The binding site on this YcgL domain-containing protein from Gammaproteobacteria posed a mixed chemical problem: exposed hydrophobic side chains needed covering, while the charged and polar groups around them needed partners or access to water. The binder was an 88-residue helical minibinder. All structures and binding effects here came from computation, not experiment.

Target: MNCYVYKGAKKDDYYLFLPDEFEESAPPAALPEVILQLLGELSLVVEVELTADRKLPQADVSQVIGDIQSQGFYLQMPKKDMRAEEAQYFN

Starting binder: SLEAREAAIQEEAREVLGGVSEEILEAVAMLLIDFIKGAKTDEEAYERLKEMLRKAGQSEEEQERNARILLRYAKMEAEKLKRRRAAQ

Backbone model:
């Protein structure tokens, strides 16, 4: 599976993985507005081929493939910034 | 109609989203993804949103109103994505 990794202008360590490339002038209409507002202007960083044994720097390939298949994108967030809030929810 | 209801939900949420911090935008995006995966109940999501709005300085009344608005929005977006993927 090929995927296209985008970076948002508003967040340095956030990445958006999409199954299809899009033109910067025409962002995908299928993406929720909140994600577009969170990330700001999107820029293509890299195209990668996802295979079951592909290793990604900060993502689990099986999770990325599953999210793209089930919702049409994968949003990568830095784990360190989210840890305290998640602990509150699961306590 | 369904389309008209979804447009109204989105418009109301847009006003709230435009007035909140990036931390809250991130939380709403996370809840949307959690709803797609079935990982959170409505009550868990509502209480998390209220807590974050409280930390942002909103009154109890604002917390309750805006958490409801954002919850409806996140659920609507999750359902829309599920419909699109199921149709493909």
């Amino acid at each position: 599976m090929n995927c296209y990794v985008y970076k948002g202008a508003k967040k340095d360590d956030y990445y958006l993985f999409l199954p299809d490339e899009f033109e910067e002038s025409a962002p995908p209409a299928a993406l929720p507005e909140v994600i577009l507002q969170l990330l700001g202007e999107l820029s293509l960083v890299v195209e990668v081929e996802l295979t079951a044994d592909r290793k990604l720097p900060q993502a689990d390939v099986s999770q990325v493939i599953g999210d793209i298949q089930s919702q049409g994108f994968y949003l990568q967030m830095p784990k360190k910034d989210m840890r305290a809030e998640e602990a509150q929810y699961f306590n | 109609s369904l389309e008209a209801r979804e447009a109204a939900i989105q418009e109301e949420a847009r006003e709230v989203l435009g007035g909140v911090s990036e931390e809250i935008l991130e939380a709403v995006a996370m809840l949307l993804i959690d709803f797609i995966k079935g990982a959170k109940t409505d009550e868990e999501a509502y209480e998390r949103l209220k807590e974050m709005l409280r930390k942002a300085g909103q009154s109890e009344e604002e917390q309750e109103r805006n958490a409801r608005i954002l919850l409806r929005y996140a659920k609507m977006e999750a359902e829309k994505l599920k419909r699109r993927r199921a149709a493909q």

Binder helix 2 lay across target Val34, Leu38, Phe73 and Met77, with its Glu22 and Glu26 reaching target Lys11 and Tyr14. Helix 1 met target Glu33, and helix 4 ran past target Ala30, Pro32 and Ser70. Every mutation below was made in the binder and compared with the baseline, the best design up to that point.

## Variant 1: helices 3 and 4

With Ala45Arg/Arg48Phe/Leu49Asn/Glu77Leu, the complex was predicted to form less readily. Phe48 reached target Tyr89, but Leu77 gave up the contact with target Pro32, and the binder shifted, losing packing on target Lys11, Phe73 and Met77. Positions 45 and 49 made no steady contact before or after.

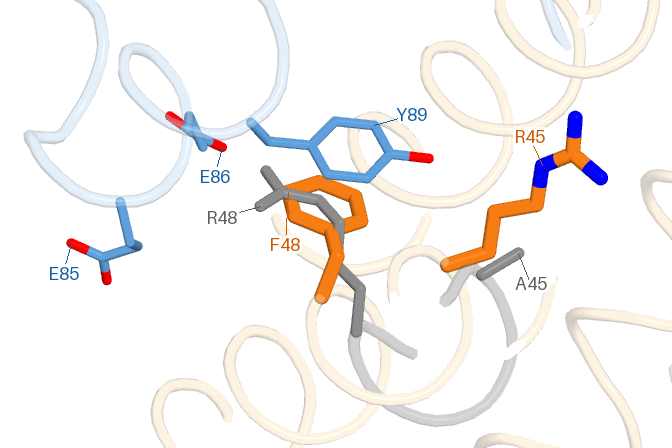
Arg48Phe and Ala45Arg near target Glu85, Glu86 and Tyr89, with old side chains gray, new ones orange and target residues blue. Each close-up shows one of several predicted models, with close polar atoms joined by dashes; the text counts only contacts that most of the models share.

## Variant 2: helices 1 and 2

Owing to Leu17Phe/Leu31Ile/Ile33Gln, the modelled complex strengthened. Gln33 kept the packing on target Phe73 and added a hydrogen bond to target Gln71, which isoleucine cannot make. Phe17 still covered target Val34, now joined by binder Leu25, while Ile31 stayed off the interface. No single mutation could be credited, and all three entered the baseline.

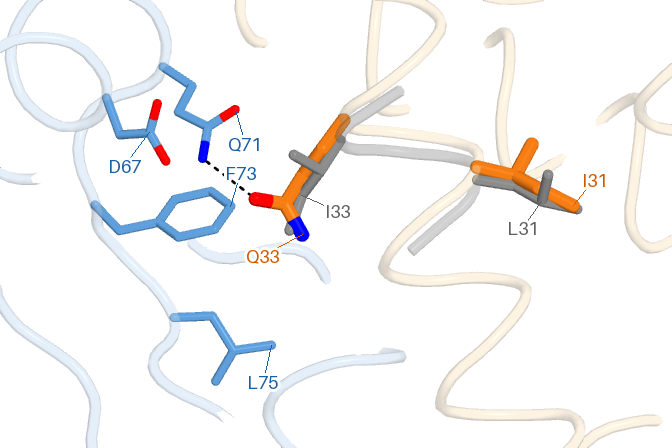
Ile33Gln and Leu31Ile, with target Gln71, Phe73 and Leu75.

## Variant 3: positions 22, 28 and 85

For Glu22Gln/Val28Phe/Arg85Tyr, predicted affinity fell sharply. Neutral Gln22 traded the salt bridge with target Lys11 for a hydrogen bond to the backbone of target Leu38. Tyr85 lost arginine's hold on target Gln69 and Ser70. Phe28 still met target Val34, but binder Leu25 no longer did, possibly because the ring crowded it.

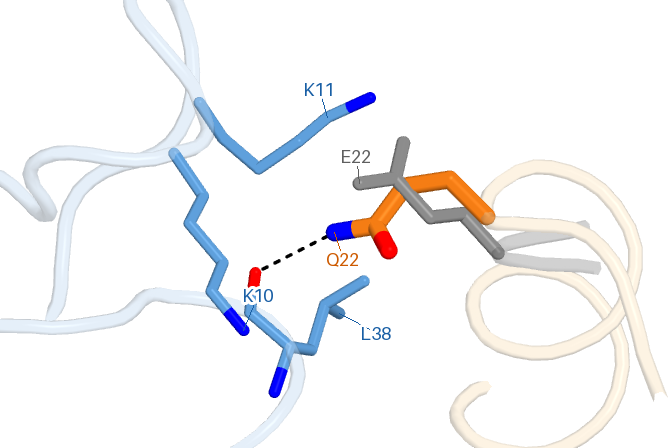
Glu22Gln beside target Lys10, Lys11 and Leu38.

## Variant 4: positions 17, 26, 29 and 77

Phe17Trp/Glu26Asp/Ala29Leu/Glu77Asp was a computed regression from the baseline. Trp17 and Leu29 both touched more of the target, the leucine reaching Ile35, Leu38 and Leu75. However, the shorter Asp26 exchanged contacts with target Tyr14, Leu38 and Met77 for a salt bridge to Lys11, and Asp77 lost a hydrogen bond to the backbone of target Glu33. Those losses may have outweighed the added packing.

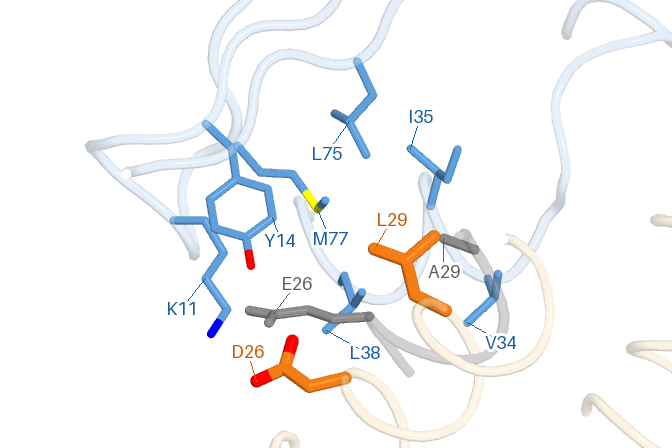
Glu26Asp and Ala29Leu among target Lys11, Tyr14, Ile35, Leu38 and Leu75.

## Variant 5: positions 10, 33, 77 and 84

The prediction for Gln10Ser/Gln33Glu/Glu77Asp/Arg84Ser was a loss of affinity. Ser10 no longer reached target Glu33, and binder Arg14 lost its salt bridge to that residue as the pose shifted. Glu33 on the binder dropped the hydrogen bond to target Gln71, and Ser84 only grazed target Ala30. New contacts from Asp77 and the binder's N-terminus apparently did not compensate.

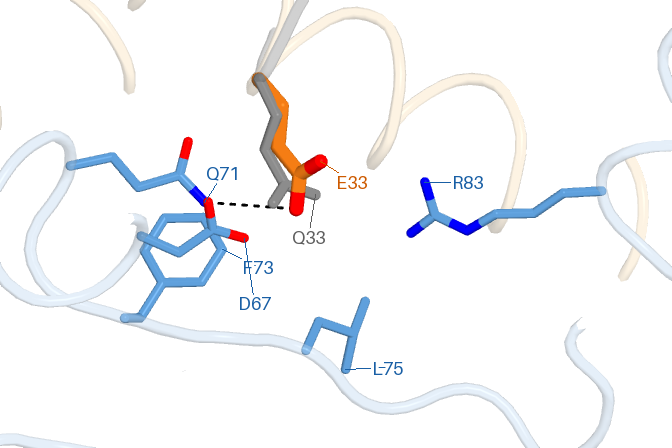
Gln33Glu near target Asp67, Gln71 and Phe73.

## Variant 6: position 30

Met30Phe sent predicted binding down. Either side chain packed on target Met77, and binder Phe17 even gained a contact with target Glu33, so the contacts did not explain the drop.

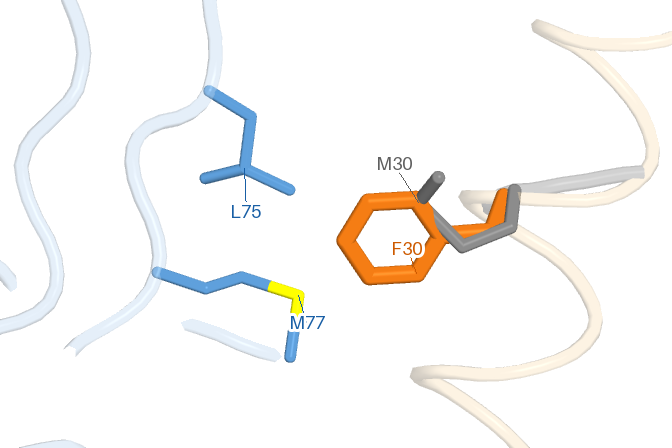
Met30Phe next to target Leu75 and Met77.

## Variant 7: position 55

With Lys55Asp, the complex was expected to form far less readily. Lys55 in helix 3 had no steady target contact, and Asp55 merely brushed target Gln37. Yet the pose moved, and binder Glu22 lost its packing on target Lys11. The charge reversal may have acted indirectly, perhaps by making the binder less complementary to an acidic target.

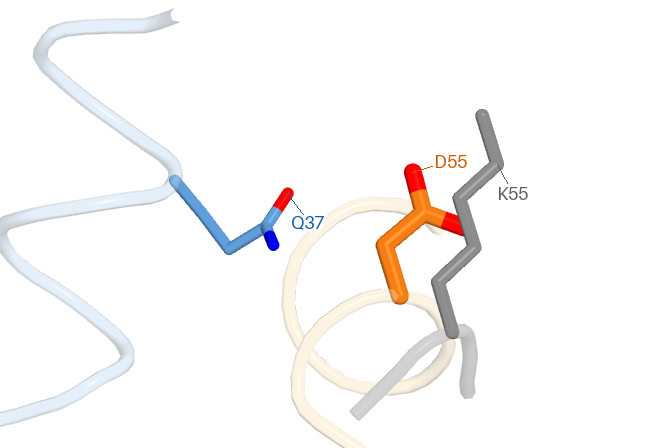
Lys55Asp near target Gln37, with the old binder laid onto the new pose.

## Variant 8: positions 26, 77 and 84

Owing to Glu26Met/Glu77Asp/Arg84Pro, the modelled complex weakened. Met26 preserved the packing on target Tyr14, Leu38 and Met77, but not the hydrogen bond to the tyrosine. Asp77 and Pro84 loosened helix 4's contact with target Pro32 and Ala30, and the binder shifted. Proline, lacking a backbone NH, may also have disturbed that helix.

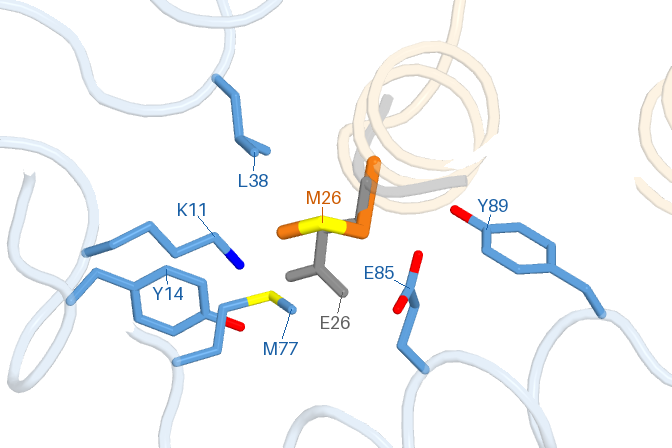
Glu26Met among target Lys11, Tyr14, Leu38 and Met77.

## Variant 9: helices 2 and 3

For Glu22Ser/Ala29Tyr/Met30Phe/Arg48Lys, predicted affinity rose. Where alanine had hardly touched the target, Tyr29 packed against Ile35, Phe73 and Leu75, plausibly filling a hydrophobic hollow. Ser22 replaced the salt bridge to target Lys11 with a hydrogen bond, Phe30 stayed on target Met77, and Lys48 made no steady contact. The pose shifted, loosening binder Gln33 from target Gln71 and Phe73. All four were carried forward, including Met30Phe, which had been unfavorable alone.

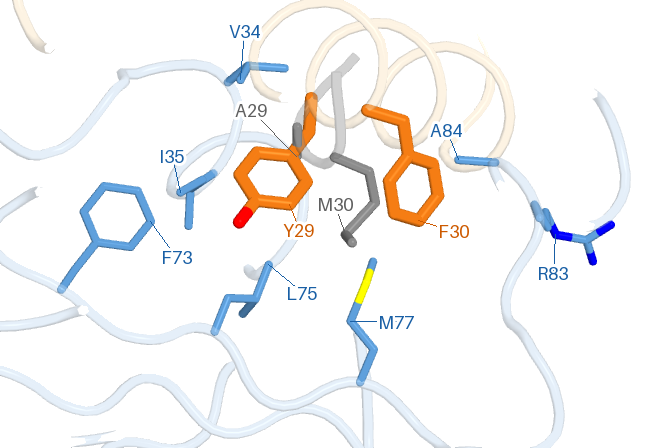
Ala29Tyr and Met30Phe against target Ile35, Phe73, Leu75 and Met77.

## Variant 10: positions 10, 20, 29 and 33

Gln10Arg/Val20Ile/Tyr29Gly/Gln33Met was a large computed regression. Glycine removed the ring from the hollow and is also a poor helix former. Met33 reached target Phe73, Leu75 and Met77, but apparently could not substitute. Arg10 lost the hydrogen bond to target Glu33, binder Leu25 left target Val34 and Leu38, and Ile20 stayed off the interface.

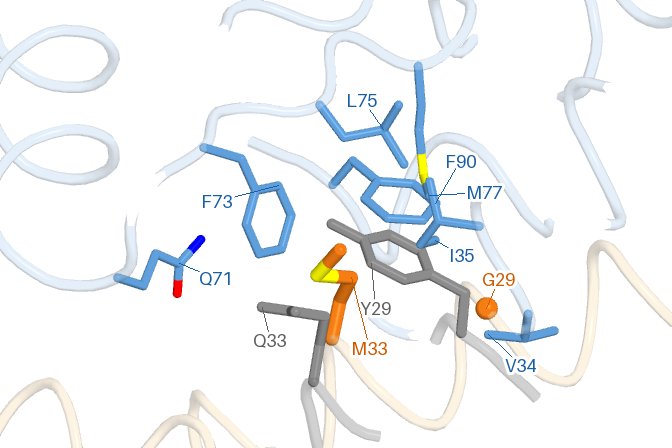
Tyr29Gly and Gln33Met, with target Ile35, Phe73, Leu75 and Met77.

## Variant 11: helix 2 and two loops

The prediction for Ala27Gln/Ala39Gly/Gln58Tyr was essentially no change in affinity. None of these positions steadily touched the target before or after, which probably explained the tolerance. The baseline stayed as it was.

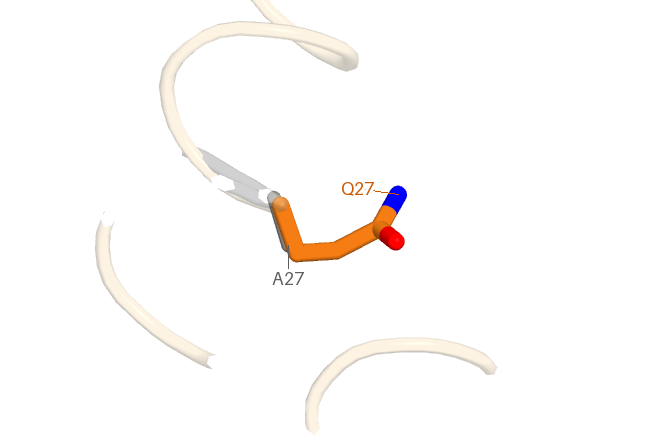
Ala27Gln, with no target residue close enough to draw.

## Variant 12: position 51

Glu51Lys left predicted binding flat and was not kept. Neither side chain engaged the target. Unlike Lys55Asp, this charge reversal in helix 3 was tolerated, though the added positive charge brought no benefit.

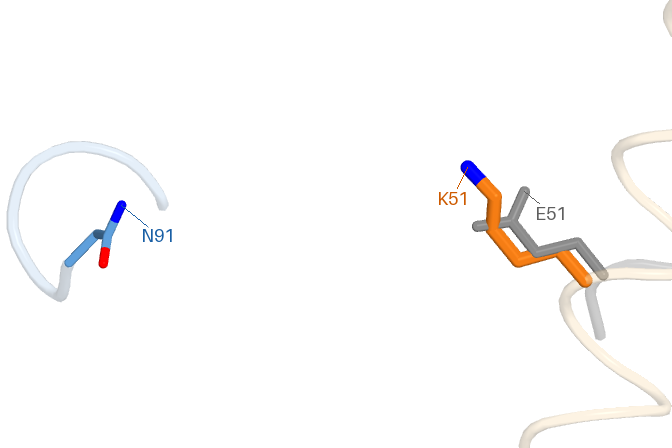
Glu51Lys near target Asn91.

## Variant 13: position 84

With Arg84Met, the complex was expected to form about as readily, so arginine stayed. Methionine kept the packing on target Ala30 but lost target Gln71 and a hydrogen bond to the backbone of target Ser70. That peripheral, probably solvent-exposed bond seemed to be worth little.

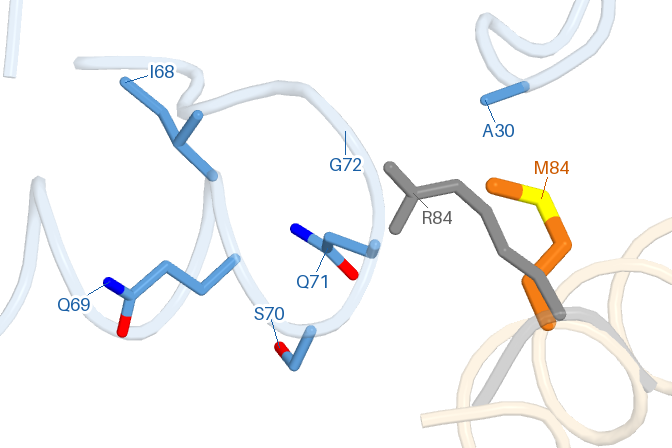
Arg84Met beside target Ala30, Ser70 and Gln71.

## Variant 14: positions 23, 26, 30 and 81

Owing to Glu23Val/Glu26Asp/Phe30Tyr/Leu81Phe, the modelled complex weakened greatly. Asp26 kept the salt bridge to target Lys11 but again fell short of Tyr14 and Leu38, making it a plausible contributor. Tyr30 still packed on target Met77, Phe81 swapped target Ala30 for Ser70, and Val23 made no steady contact.

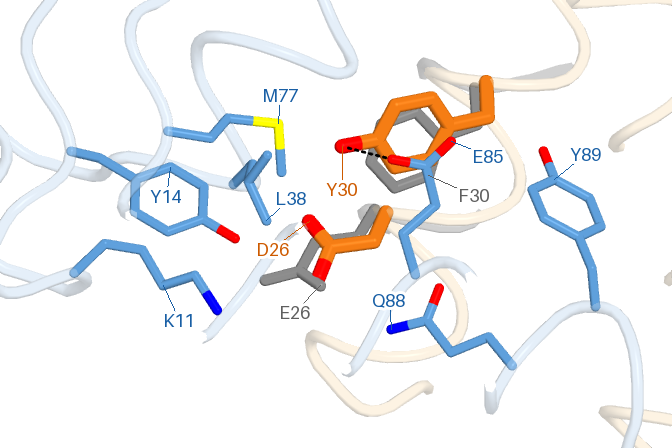
Glu26Asp and Phe30Tyr near target Lys11, Tyr14, Leu38 and Met77.

## Variant 15: position 26 and helix 4

For Glu26Arg/Glu77Phe/Arg84Asn/Arg85Asp, predicted affinity stayed level, and the baseline stood. Arg26 put a like charge near target Lys11, but retained the hydrogen bond to Tyr14 and formed a salt bridge with target Asp81. In the shifted pose, Phe77 spread over target Ala30, Leu31 and Pro32, while Asn84 and Asp85 largely let go. Gains and losses may have cancelled.

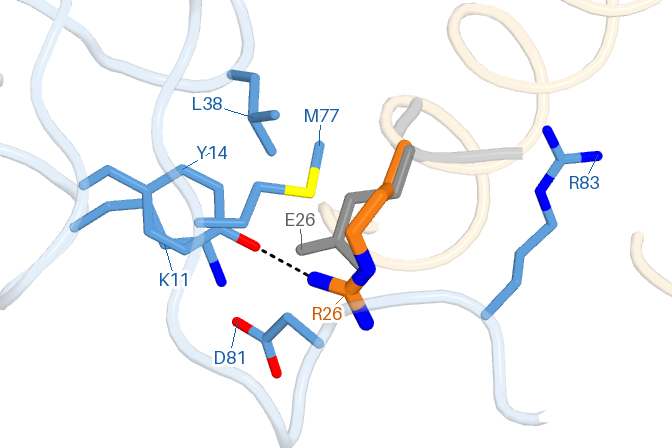
Glu26Arg among target Lys11, Tyr14, Met77 and Asp81.

## Variant 16: positions 26, 29, 32 and 81

Glu26Gln/Tyr29Phe/Leu32Phe/Leu81Phe brought no real computed change and was not adopted. Gln26 lost the salt bridge to target Lys11 but hydrogen-bonded to Tyr14 and the backbone of target Asp81. Phe29 covered the same hollow plus target Met77, suggesting that the tyrosine hydroxyl was dispensable. Phe32 stayed on target Pro32, and Phe81 kept target Gln71 but not Ala30.

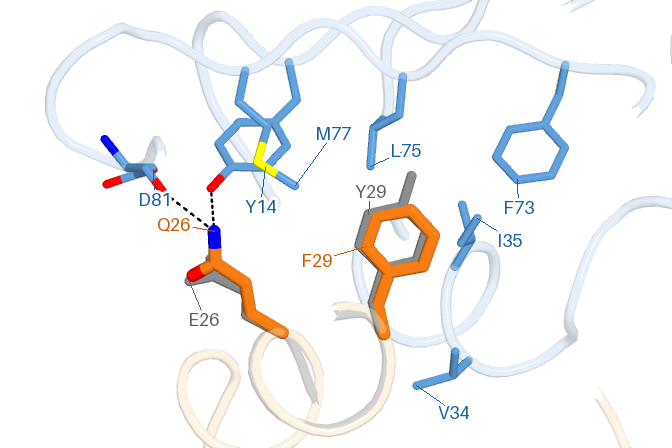
Tyr29Phe and Glu26Gln, with target Tyr14, Ile35, Phe73, Leu75 and Asp81.

## Variant 17: position 81

The prediction for Leu81Tyr was a gain of affinity, and it joined the baseline. Leucine had touched target Ala30 and Gln71, whereas tyrosine packed only on Gln71. Elsewhere, binder Lys40 gained target Tyr89 and binder Arg84 lost target Gln71. A ring with a hydroxyl may have suited this polar rim, but the contacts offered no clear explanation.

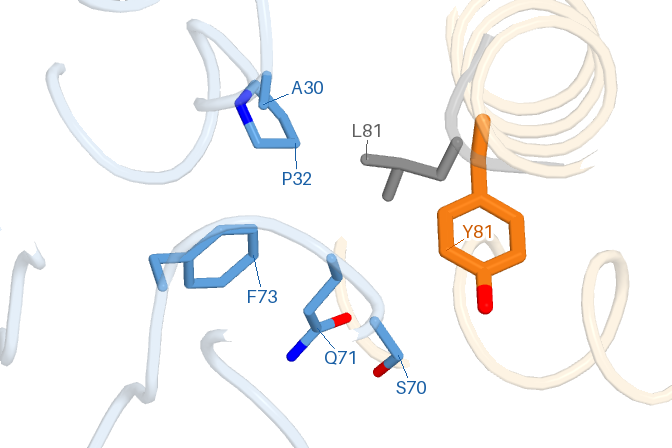
Leu81Tyr near target Ala30, Pro32, Ser70 and Gln71.

## Variant 18: positions 22, 29, 30 and 81

Ser22Ala/Tyr29Gln/Phe30Leu/Tyr81Leu sent predicted binding far down. Ala22 could not hydrogen-bond to target Lys11, and binder Glu26 lost its salt bridge there too. Gln29 placed a polar amide in the hydrophobic hollow and lost target Phe73 and Met77. Leu30 lost target Tyr89, and Leu81, despite reaching target Phe73, undid the previous gain.

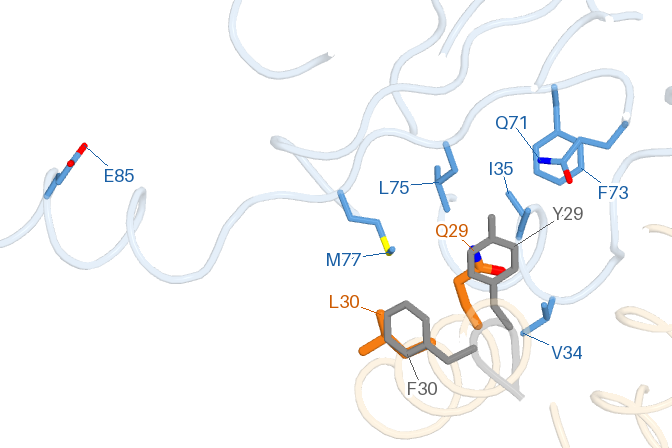
Tyr29Gln and Phe30Leu, with target Ile35, Phe73, Leu75 and Met77.

## Variant 19: positions 17, 26, 29 and 77

With Phe17Thr/Glu26His/Tyr29Trp/Glu77Asn, the complex was predicted to form far less readily. No reliable binding arrangement emerged, so the new contacts could not be read. The replaced residues had engaged target Val34, Tyr14, the hollow and Pro32, respectively. Tryptophan might have been too bulky, but four interface positions changed at once.

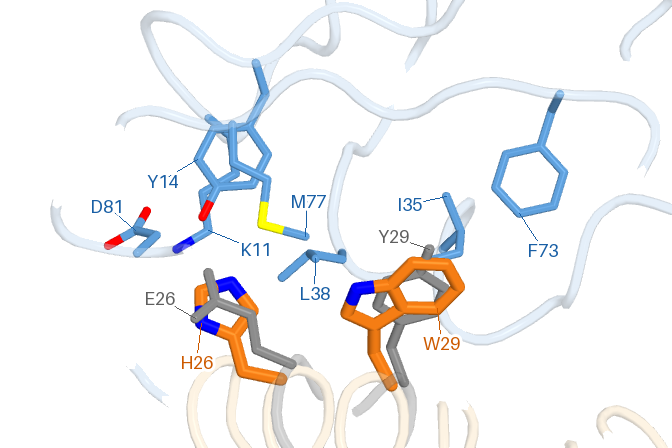
Tyr29Trp and Glu26His in an uncertain pose near target Tyr14, Ile35, Phe73 and Met77.

## The best design and what the target favored

Variant 17 was the best overall, with a confidently modelled interface and far better predicted binding than the start. It carried Leu17Phe/Glu22Ser/Ala29Tyr/Met30Phe/Leu31Ile/Ile33Gln/Arg48Lys/Leu81Tyr.

Final binder: SLEAREAAIQEEAREVFGGVSSEILEAVYFILQDFIKGAKTDEEAYEKLKEMLRKAGQSEEEQERNARILLRYAKMEAEKYKRRRAAQ

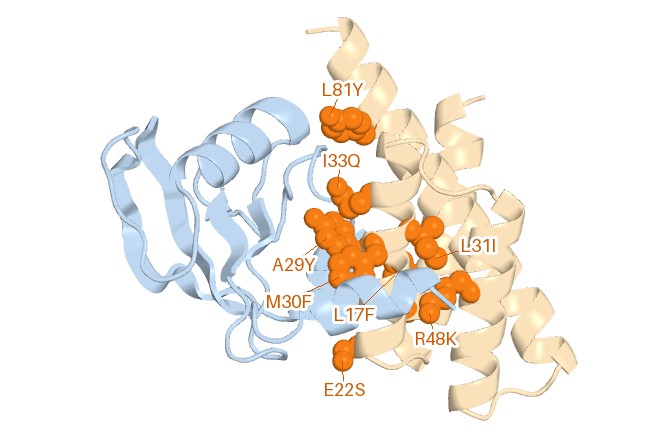
The final complex, with the target pale blue, the binder pale orange and side chains differing from the start as orange spheres.

The predictions favored a hydrophobic center, with Tyr or Phe at binder position 29 against target Ile35, Phe73, Leu75 and Met77. Around it, binder Phe17, Leu25 and Val28 covered target Val34, and Leu32 covered target Pro32.

At the edges, they favored polar side chains with the right reach. Binder position 26 appeared to need a hydrogen bond to target Tyr14 more than a particular charge, since variants with Glu, Gln or Arg fared similarly. Binder Ser22 met target Lys11, Gln10 and Arg14 held target Glu33, and Tyr73 bonded to the backbone of target Glu33 and Val34. Beside target Gln71, Tyr outperformed Leu at binder position 81.

The predictions argued against Asp at binder position 55, and against designs with Asp or Met at 26, Gly, Gln or Trp at 29, or shortened side chains at 77. Apart from Lys55Asp, those warnings came from combined mutations, so the individual blame remained an inference.